# Designing a minibinder against a Synechococcales cupin

The target is a cupin from Synechococcales, possibly one domain of a larger protein. Its site combines the edge of a β-sheet, a largely hydrophobic sheet face and the neighbouring loops. All structures and effects described here are computed, not measured.

Target sequence: MNRFAIGLLALGTLSGSTSFAHNYEGGITADPITIQNQSTDVLGNPFDYAEGTPSVKPLNVTLWPGEETNWHQHNVPLWVYVTEGSFVVDYGSKGEKTFSKCMSYLEPMNWCHKGINGTKQSKAIIVYMGQVGIEDHTDCKRQ

Starting binder, 69 residues: MLKTREYEEVMEVKDKNGEVKELPVVFSVEYLPDATEEEIRALYRIAISVLADFLRRKYGSVRVVRKEV

Predicted complex (target, then binder):
């Protein structure tokens, strides 16, 4: 199944956890993750959950050095949290955005984009907020 | 090769008029074959938290209704 092959096999994918820390008494300092609380996707569209039976799919994703995804679009909302590294998403005529460790964001629906990793491994947790009977993503052409 | 584990839950939401709705949800956790039970559970908890956060913005309130077995 070609569910947007980001999940293509980083065997031994090890998530490196980095604690946010805010030092109150010498030890651990933690900063809140703020982007996951936004109600809009990275292109400014509001979150909207389609009618039907919700089908929610979380997974870990690894992008290997030099890896790029196909041009694709999401047919359902996708939440992303970067756990390691950094990557660029090319949104075609709407520009590029860089996402790095500890950032979260909502990918746009129905807009073709491509993920572009740099020279180091990157990892993310992604959550498809889909519905039964709808494919999470499909291939498309850059606009 | 990714494996899948499904969980069926009911989420209670309250709309802007105060009307309560029960929303059945299927969670399909995808994981590598060597994932630990703790890792699988973490993915599930993250998925619930993310969905609840976004639903709370749409409906004002949300909670997971515990399944009776």
């Amino acid at each position: 199944m070609n569910r947007f092959a980001i999940g293509l096999l980083a065997l031994g994918t090890l998530s490196g956890s980095t604690s946010f820390a805010h030092n109150y008494e010498g030890g651990i300092t933690a900063d809140p993750i703020t982007i996951q609380n936004q109600s809009t996707d990275v292109l400014g569209n509001p979150f909207d959950y389609a009618e039907g039976t919700p089908s929610v799919k979380p997974l870990n994703v690894t992008l290997w050095p030099g890896e790029e995804t196909n041009w694709h679009q999401h047919n359902v909302p996708l939440w992303v949290y970067v756990t390691e590294g950094s990557f660029v998403v090319d949104y075609g005529s709407k520009g590029e955005k860089t996402f790095s460790k500890c950032m979260s964001y909502l990918e746009p629906m129905n807009w073709c984009h491509k993920g572009i990793n740099g020279t180091k491994q990157s990892k993310a947790i992604i959550v498809y907020m889909g519905q039964v009977g709808i494919e999470d993503h499909t291939d498309c052409k850059r606009q | 090769m990714l494996k899948t584990r499904e969980y069926e839950e009911v989420m209670e939401v309250k709309d802007k008029n105060g009307e309560v709705k029960e929303l059945p949800v299927v969670f399909s956790v995808e994981y590598l074959p060597d994932a630990t039970e703790e890792e699988i559970r973490a993915l599930y908890r993250i998925a619930i938290s993310v969905l609840a956060d976004f639903l709370r913005r749409k409906y004002g309130s949300v909670r997971v209704v515990r399944k009776e077995v």

The binder's second strand pairs with the target backbone at P54, V56 and P58, while its helix lies across target W79, L106, I125, V127 and M129. Each mutant is made from the running best and compared with it. Edits always refer to the binder.

## The helix face and the paired strand

F54N gives a large predicted loss. The binder's phenylalanine rests against target F47, W79, L106 and M129. Asparagine keeps F47 and M129 and touches Y49, but no longer reaches W79 or L106, and binder K58 loses its hydrogen bond to the target Y49 backbone. A small amide is probably a poor filler for this greasy hollow.

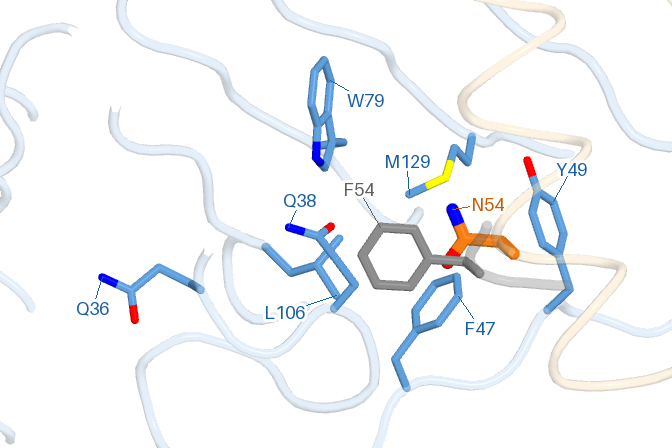
F54N near target F47, W79, L106 and M129, with the old side chain gray, the new one orange and target residues blue. In every panel, a dashed line is a polar contact in that particular model; some don't hold up in repeat predictions, and the text doesn't count them.

L43T also brings a large predicted loss. Leucine covers target P58 and L59, whereas threonine reaches only P58. The binder shifts, and its E30 loses the backbone hydrogen bond to target P58, so the longer side chain may help hold that end of the strand pairing in place.

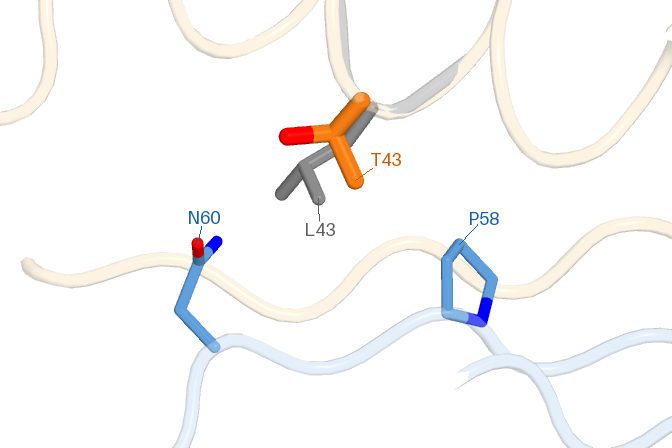
L43T beside target P58 and N60, with the old binder laid onto the new pose.

With L23E/F27Y/A47I, the predicted loss is large, and no reliable binding arrangement emerges. The original residues touch target P54, V56 and P58, respectively. Added charge, a hydroxyl or extra bulk could each disturb these nonpolar contacts, but their effects cannot be separated.

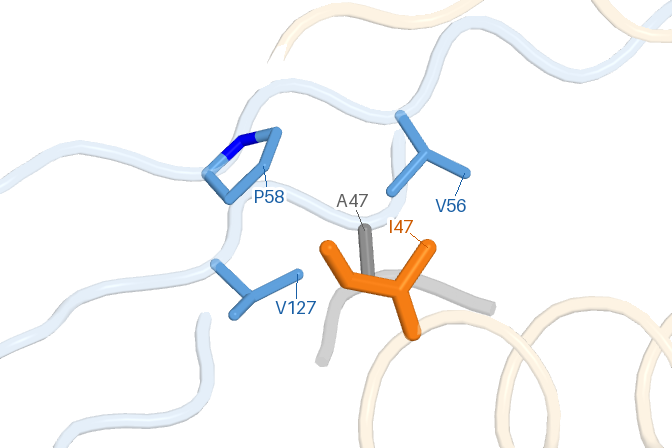
A47I with target V56, P58 and V127.

P24K/S28R/F54E is another large predicted loss, and the binder's placement becomes uncertain. Binder P24 only grazes target T53 and P54, and S28 pairs with target V56 through its backbone. A charge in the hollow that F54 fills is a plausible cause, though the other edits may contribute.

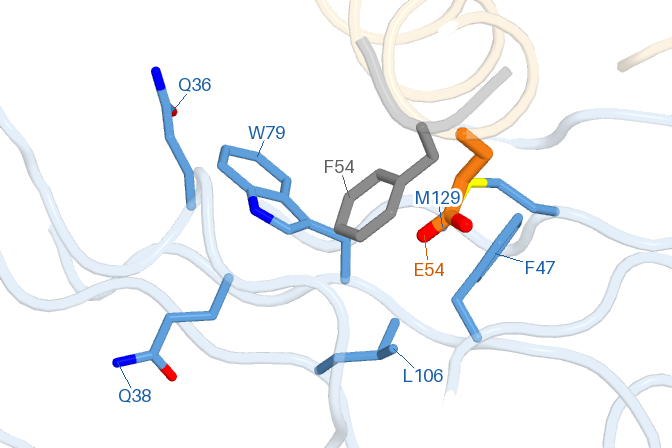
F54E near target F47, W79, L106 and M129, with the mutant laid onto the earlier pose.

## The loop-facing rim and outlying positions

R57L produces a predicted gain and becomes the running best. Arginine hydrogen-bonds to target N37 and to the backbone of Q36 and Q38. Leucine gives up those bonds and settles against target I35, S39 and F47. It probably extends the hydrophobic patch around binder F54, which may be worth more than polar bonds that compete with water.

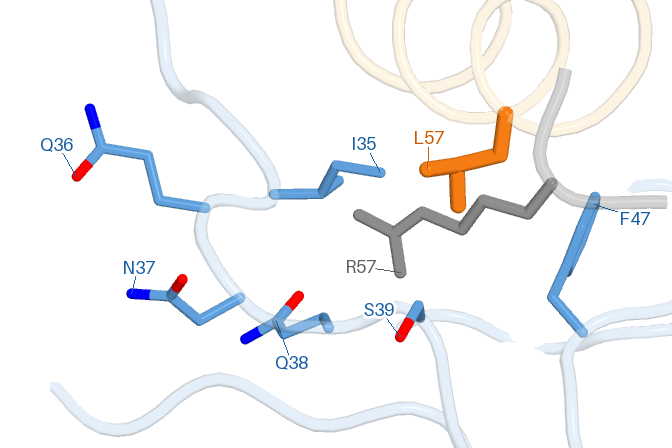
R57L among target I35, Q36, N37, Q38, S39 and F47.

A42E leaves the prediction essentially unchanged and is not kept at this point. The alanine on the helix has no steady partner. Glutamate touches target F20 in a shifted pose, to no apparent benefit.

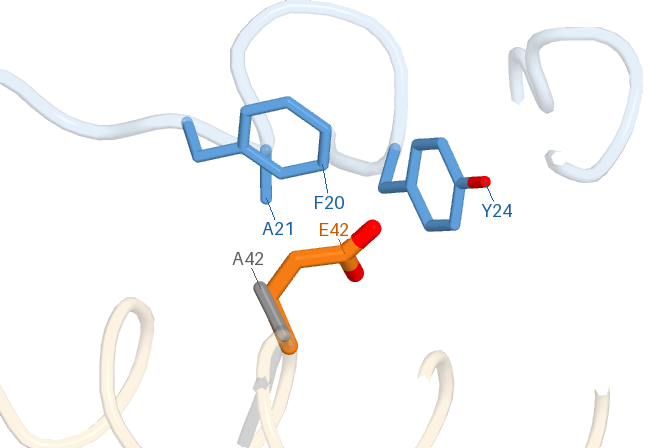
A42E near target F20, A21 and Y24, with the old binder laid onto the new pose.

E68N makes no real difference to the prediction either. The pose moves, but neither side chain at this position in the binder's tail holds a contact with the target.

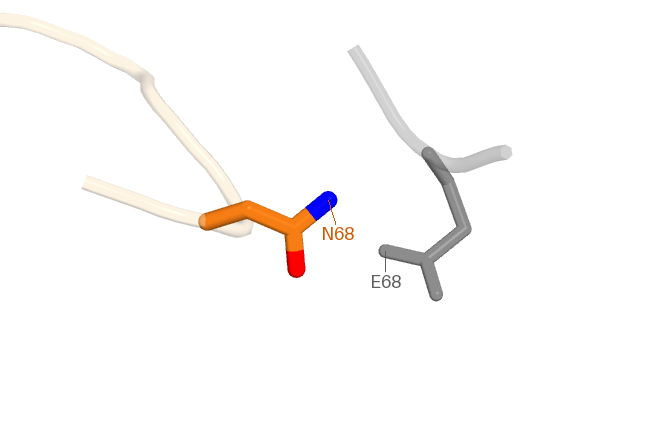
E68N, with the old binder laid onto the new pose and no target residue close enough to draw.

## The sheet edge and the binder's tail

V25Y/Y44F/A47I comes out as a large predicted loss, with no dependable model of the complex. Binder V25 sits on target P54 and A47 on target P58, while Y44 has no steady contact. Both contacting residues grow, so crowding is a reasonable guess, although no edit is tested alone.

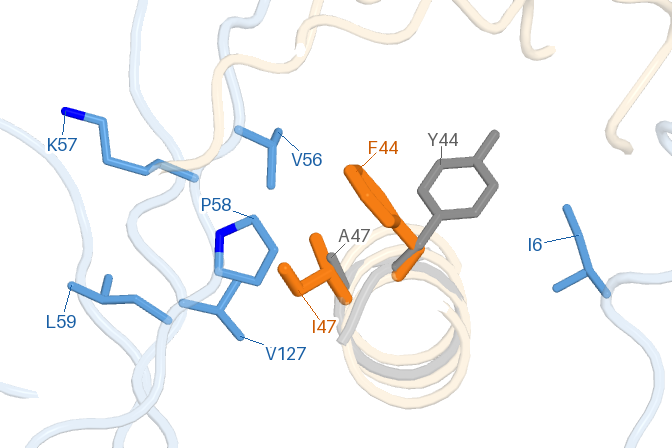
A47I and Y44F near target V56, K57, P58 and L59, with the mutant laid onto the earlier pose.

For V25I, the prediction stays level and valine is retained. Isoleucine leans on target P54 just as valine does, and its extra carbon finds no new partner.

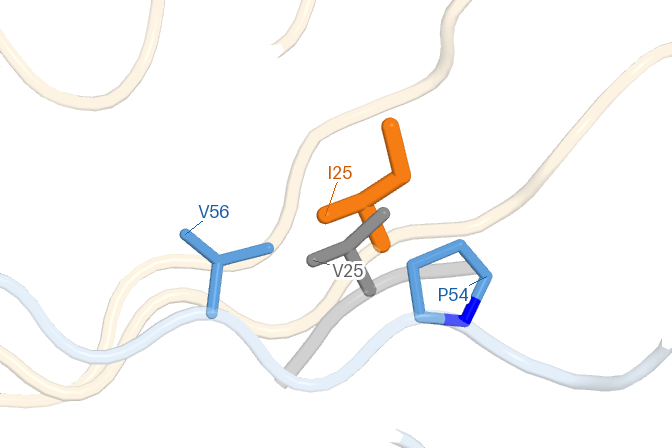
V25I next to target P54 and V56.

R66Y results in a predicted loss. Neither residue in this binder loop makes steady contact with the target, so local contacts do not explain it. The pose does shift, costing binder E30 its backbone bond to target P58 and binder F54 its contact with target I35.

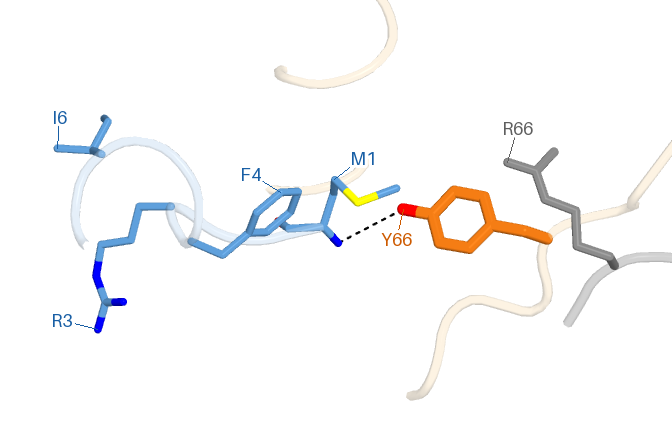
R66Y with target M1, R3, F4 and I6.

## The middle of the helix and the adjoining strand

A large predicted loss follows V50A. Valine touches target W79, V127 and M129, while alanine retains only V127. Binder L51 also leaves target M129, F54 leaves target W79, and E30 loses its backbone bond to target P58. New contacts form nearby without making up for this, suggesting that valine both fills space and helps seat its neighbours.

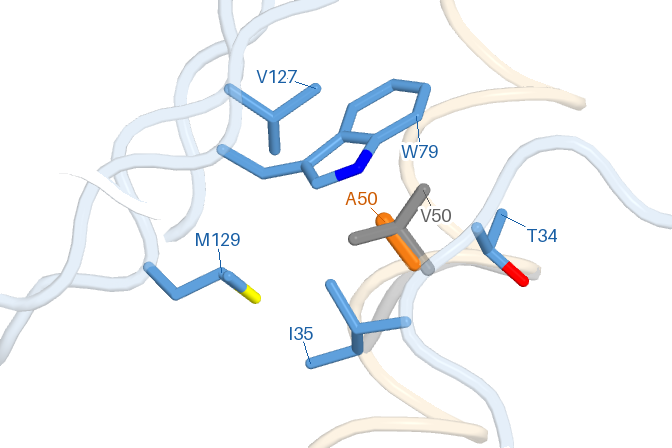
V50A facing target W79, V127 and M129.

E30P/F54I/K58R carries a large predicted loss. Proline, which has no backbone NH, loses the hydrogen bond to target P58 along with glutamate's salt bridge to target K57. Isoleucine falls short of target W79 and L106, as asparagine does. Arginine keeps the bond to the target Y49 backbone and moves the salt bridge from target E51 to D48. The first two edits look the most costly, but that is an inference.

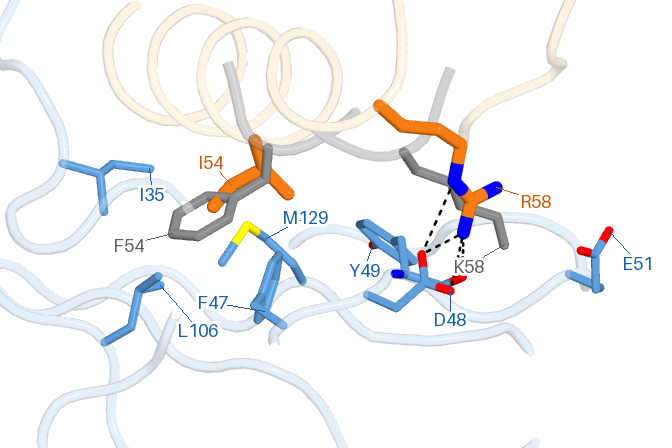
F54I and K58R with target I35, F47, D48, Y49, E51, L106 and M129.

L23I/R41Y/A47L yields a large predicted loss and no trustworthy pose. Binder L23 touches target P54, and R41 has no steady partner. Once again a larger residue replaces the alanine against target P58, where room may be scarce.

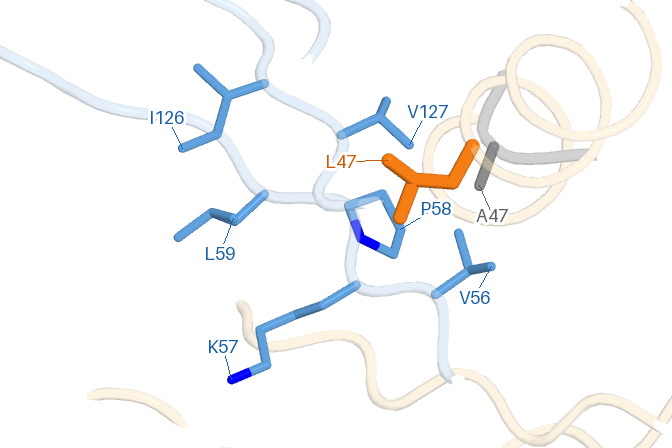
A47L near target V56, P58 and V127, with the mutant laid onto the earlier pose.

S28V is neutral in the prediction and is set aside. Valine preserves the backbone pairing with target V56 and adds a contact with target K57. The backbone seems to do the useful work here.

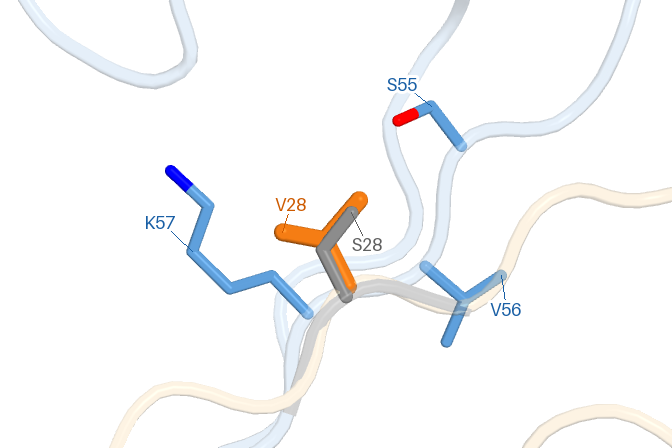
S28V alongside target S55, V56 and K57.

For V29W/A47Q/R66K, the predicted loss is large and the binder has no well-defined position. Binder V29 and A47 both rest on target P58, whereas R66 lies outside the steady interface. Enlarging both partners of that proline may keep the strand and helix from closing around it.

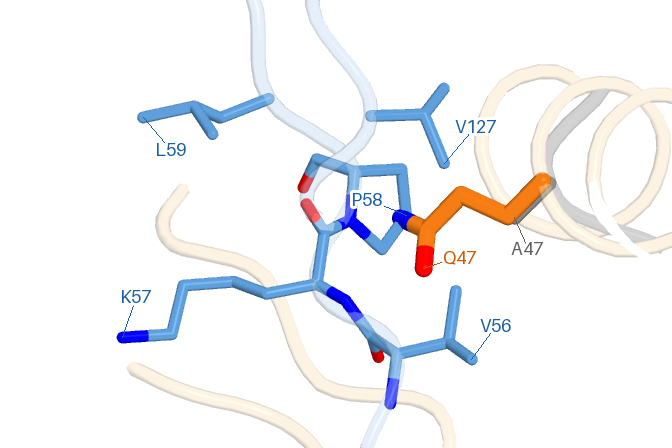
A47Q near target V56, P58 and V127, with the mutant laid onto the earlier pose.

S28A/R45A/L51M registers a predicted loss. Alanine 28 keeps the backbone pairing, and position 45 has no steady contact before or after. Methionine 51 still touches target Y49 and V56 but trades M129 for P54. In the shifted pose, binder L23, F54 and L57 lose target P54, W79 and S39, respectively. L51M is the likeliest cause, though it is not isolated.

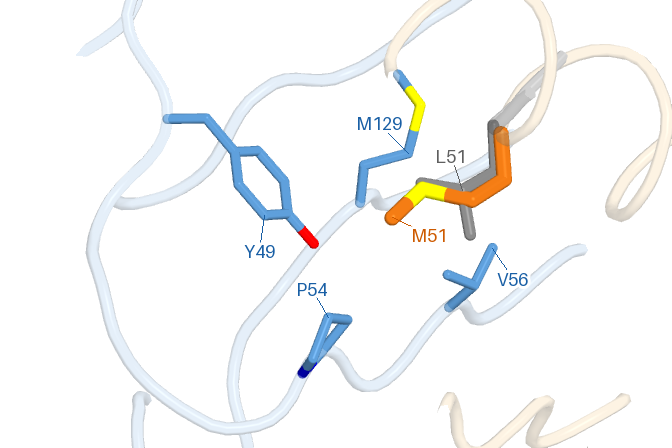
L51M among target Y49, P54, V56 and M129.

E9D/V26I/A42E delivers a predicted gain, and all three edits enter the running best. Isoleucine 26 makes the same backbone bonds to target P54 and V56 as valine, and positions 9 and 42 have no steady target contact. These contacts do not explain the gain. A42E is neutral alone, but that does not show which edit or combination is responsible.

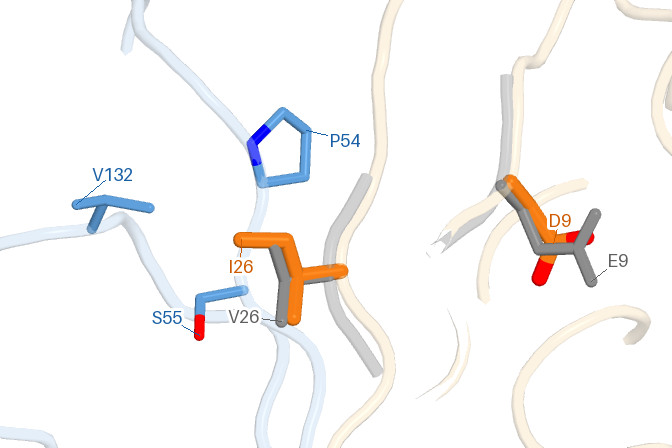
V26I and E9D, with target P54, S55 and V132.

A47K/L51E/L57N shows a large predicted loss, and the complex cannot be modelled with confidence. The original residues meet target P58 (from A47), Y49, V56 and M129 (from L51), and S39 and F47 (from L57). Making them all charged or polar probably strips away much of the helix's hydrophobic grip.

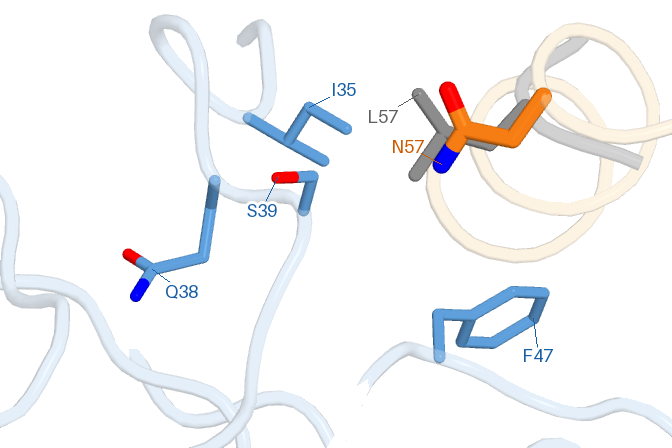
L57N near target I35, Q38, S39 and F47, with the mutant laid onto the earlier pose.

## The whole interface

The best design overall carries E9D/V26I/A42E/R57L. It shows a predicted gain over the start, and its interface is modelled with confidence.

Final binder: MLKTREYEDVMEVKDKNGEVKELPVIFSVEYLPDATEEEIRELYRIAISVLADFLRLKYGSVRVVRKEV

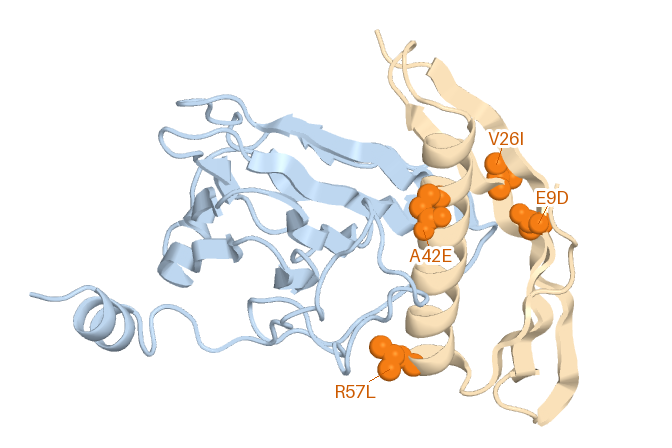
The final complex, with the target pale blue, the binder pale orange and side chains that differ from the start as orange spheres.

The predictions favor a binder that pairs a strand with the target's sheet edge and covers the adjoining face with a hydrophobic helix. Binder positions 26, 28 and 30 supply backbone bonds to target P54, V56 and P58, flanked by nonpolar residues at 23, 25, 27 and 29. Conservative changes are tolerated at 25, 26 and 28.

On the helix, the predictions favor a large aromatic at 54 that reaches target W79 and L106, valine at 50 over target W79, V127 and M129, and leucine at 43 against target P58 and L59. At 57, leucine beside target S39 and F47 is preferred to arginine. Leucine at 51 and alanine at 47 look worth keeping, although both are changed only in combination. Around this core, binder E30 and K58 form salt bridges with target K57 and E51, and binder S49 and D53 hydrogen-bond to the backbone of target I33 and I35.

The predictions argue against smaller side chains at 43, 50 and 54 and, less directly, against bulk at 47, proline at 30 and charge on the helix's buried face.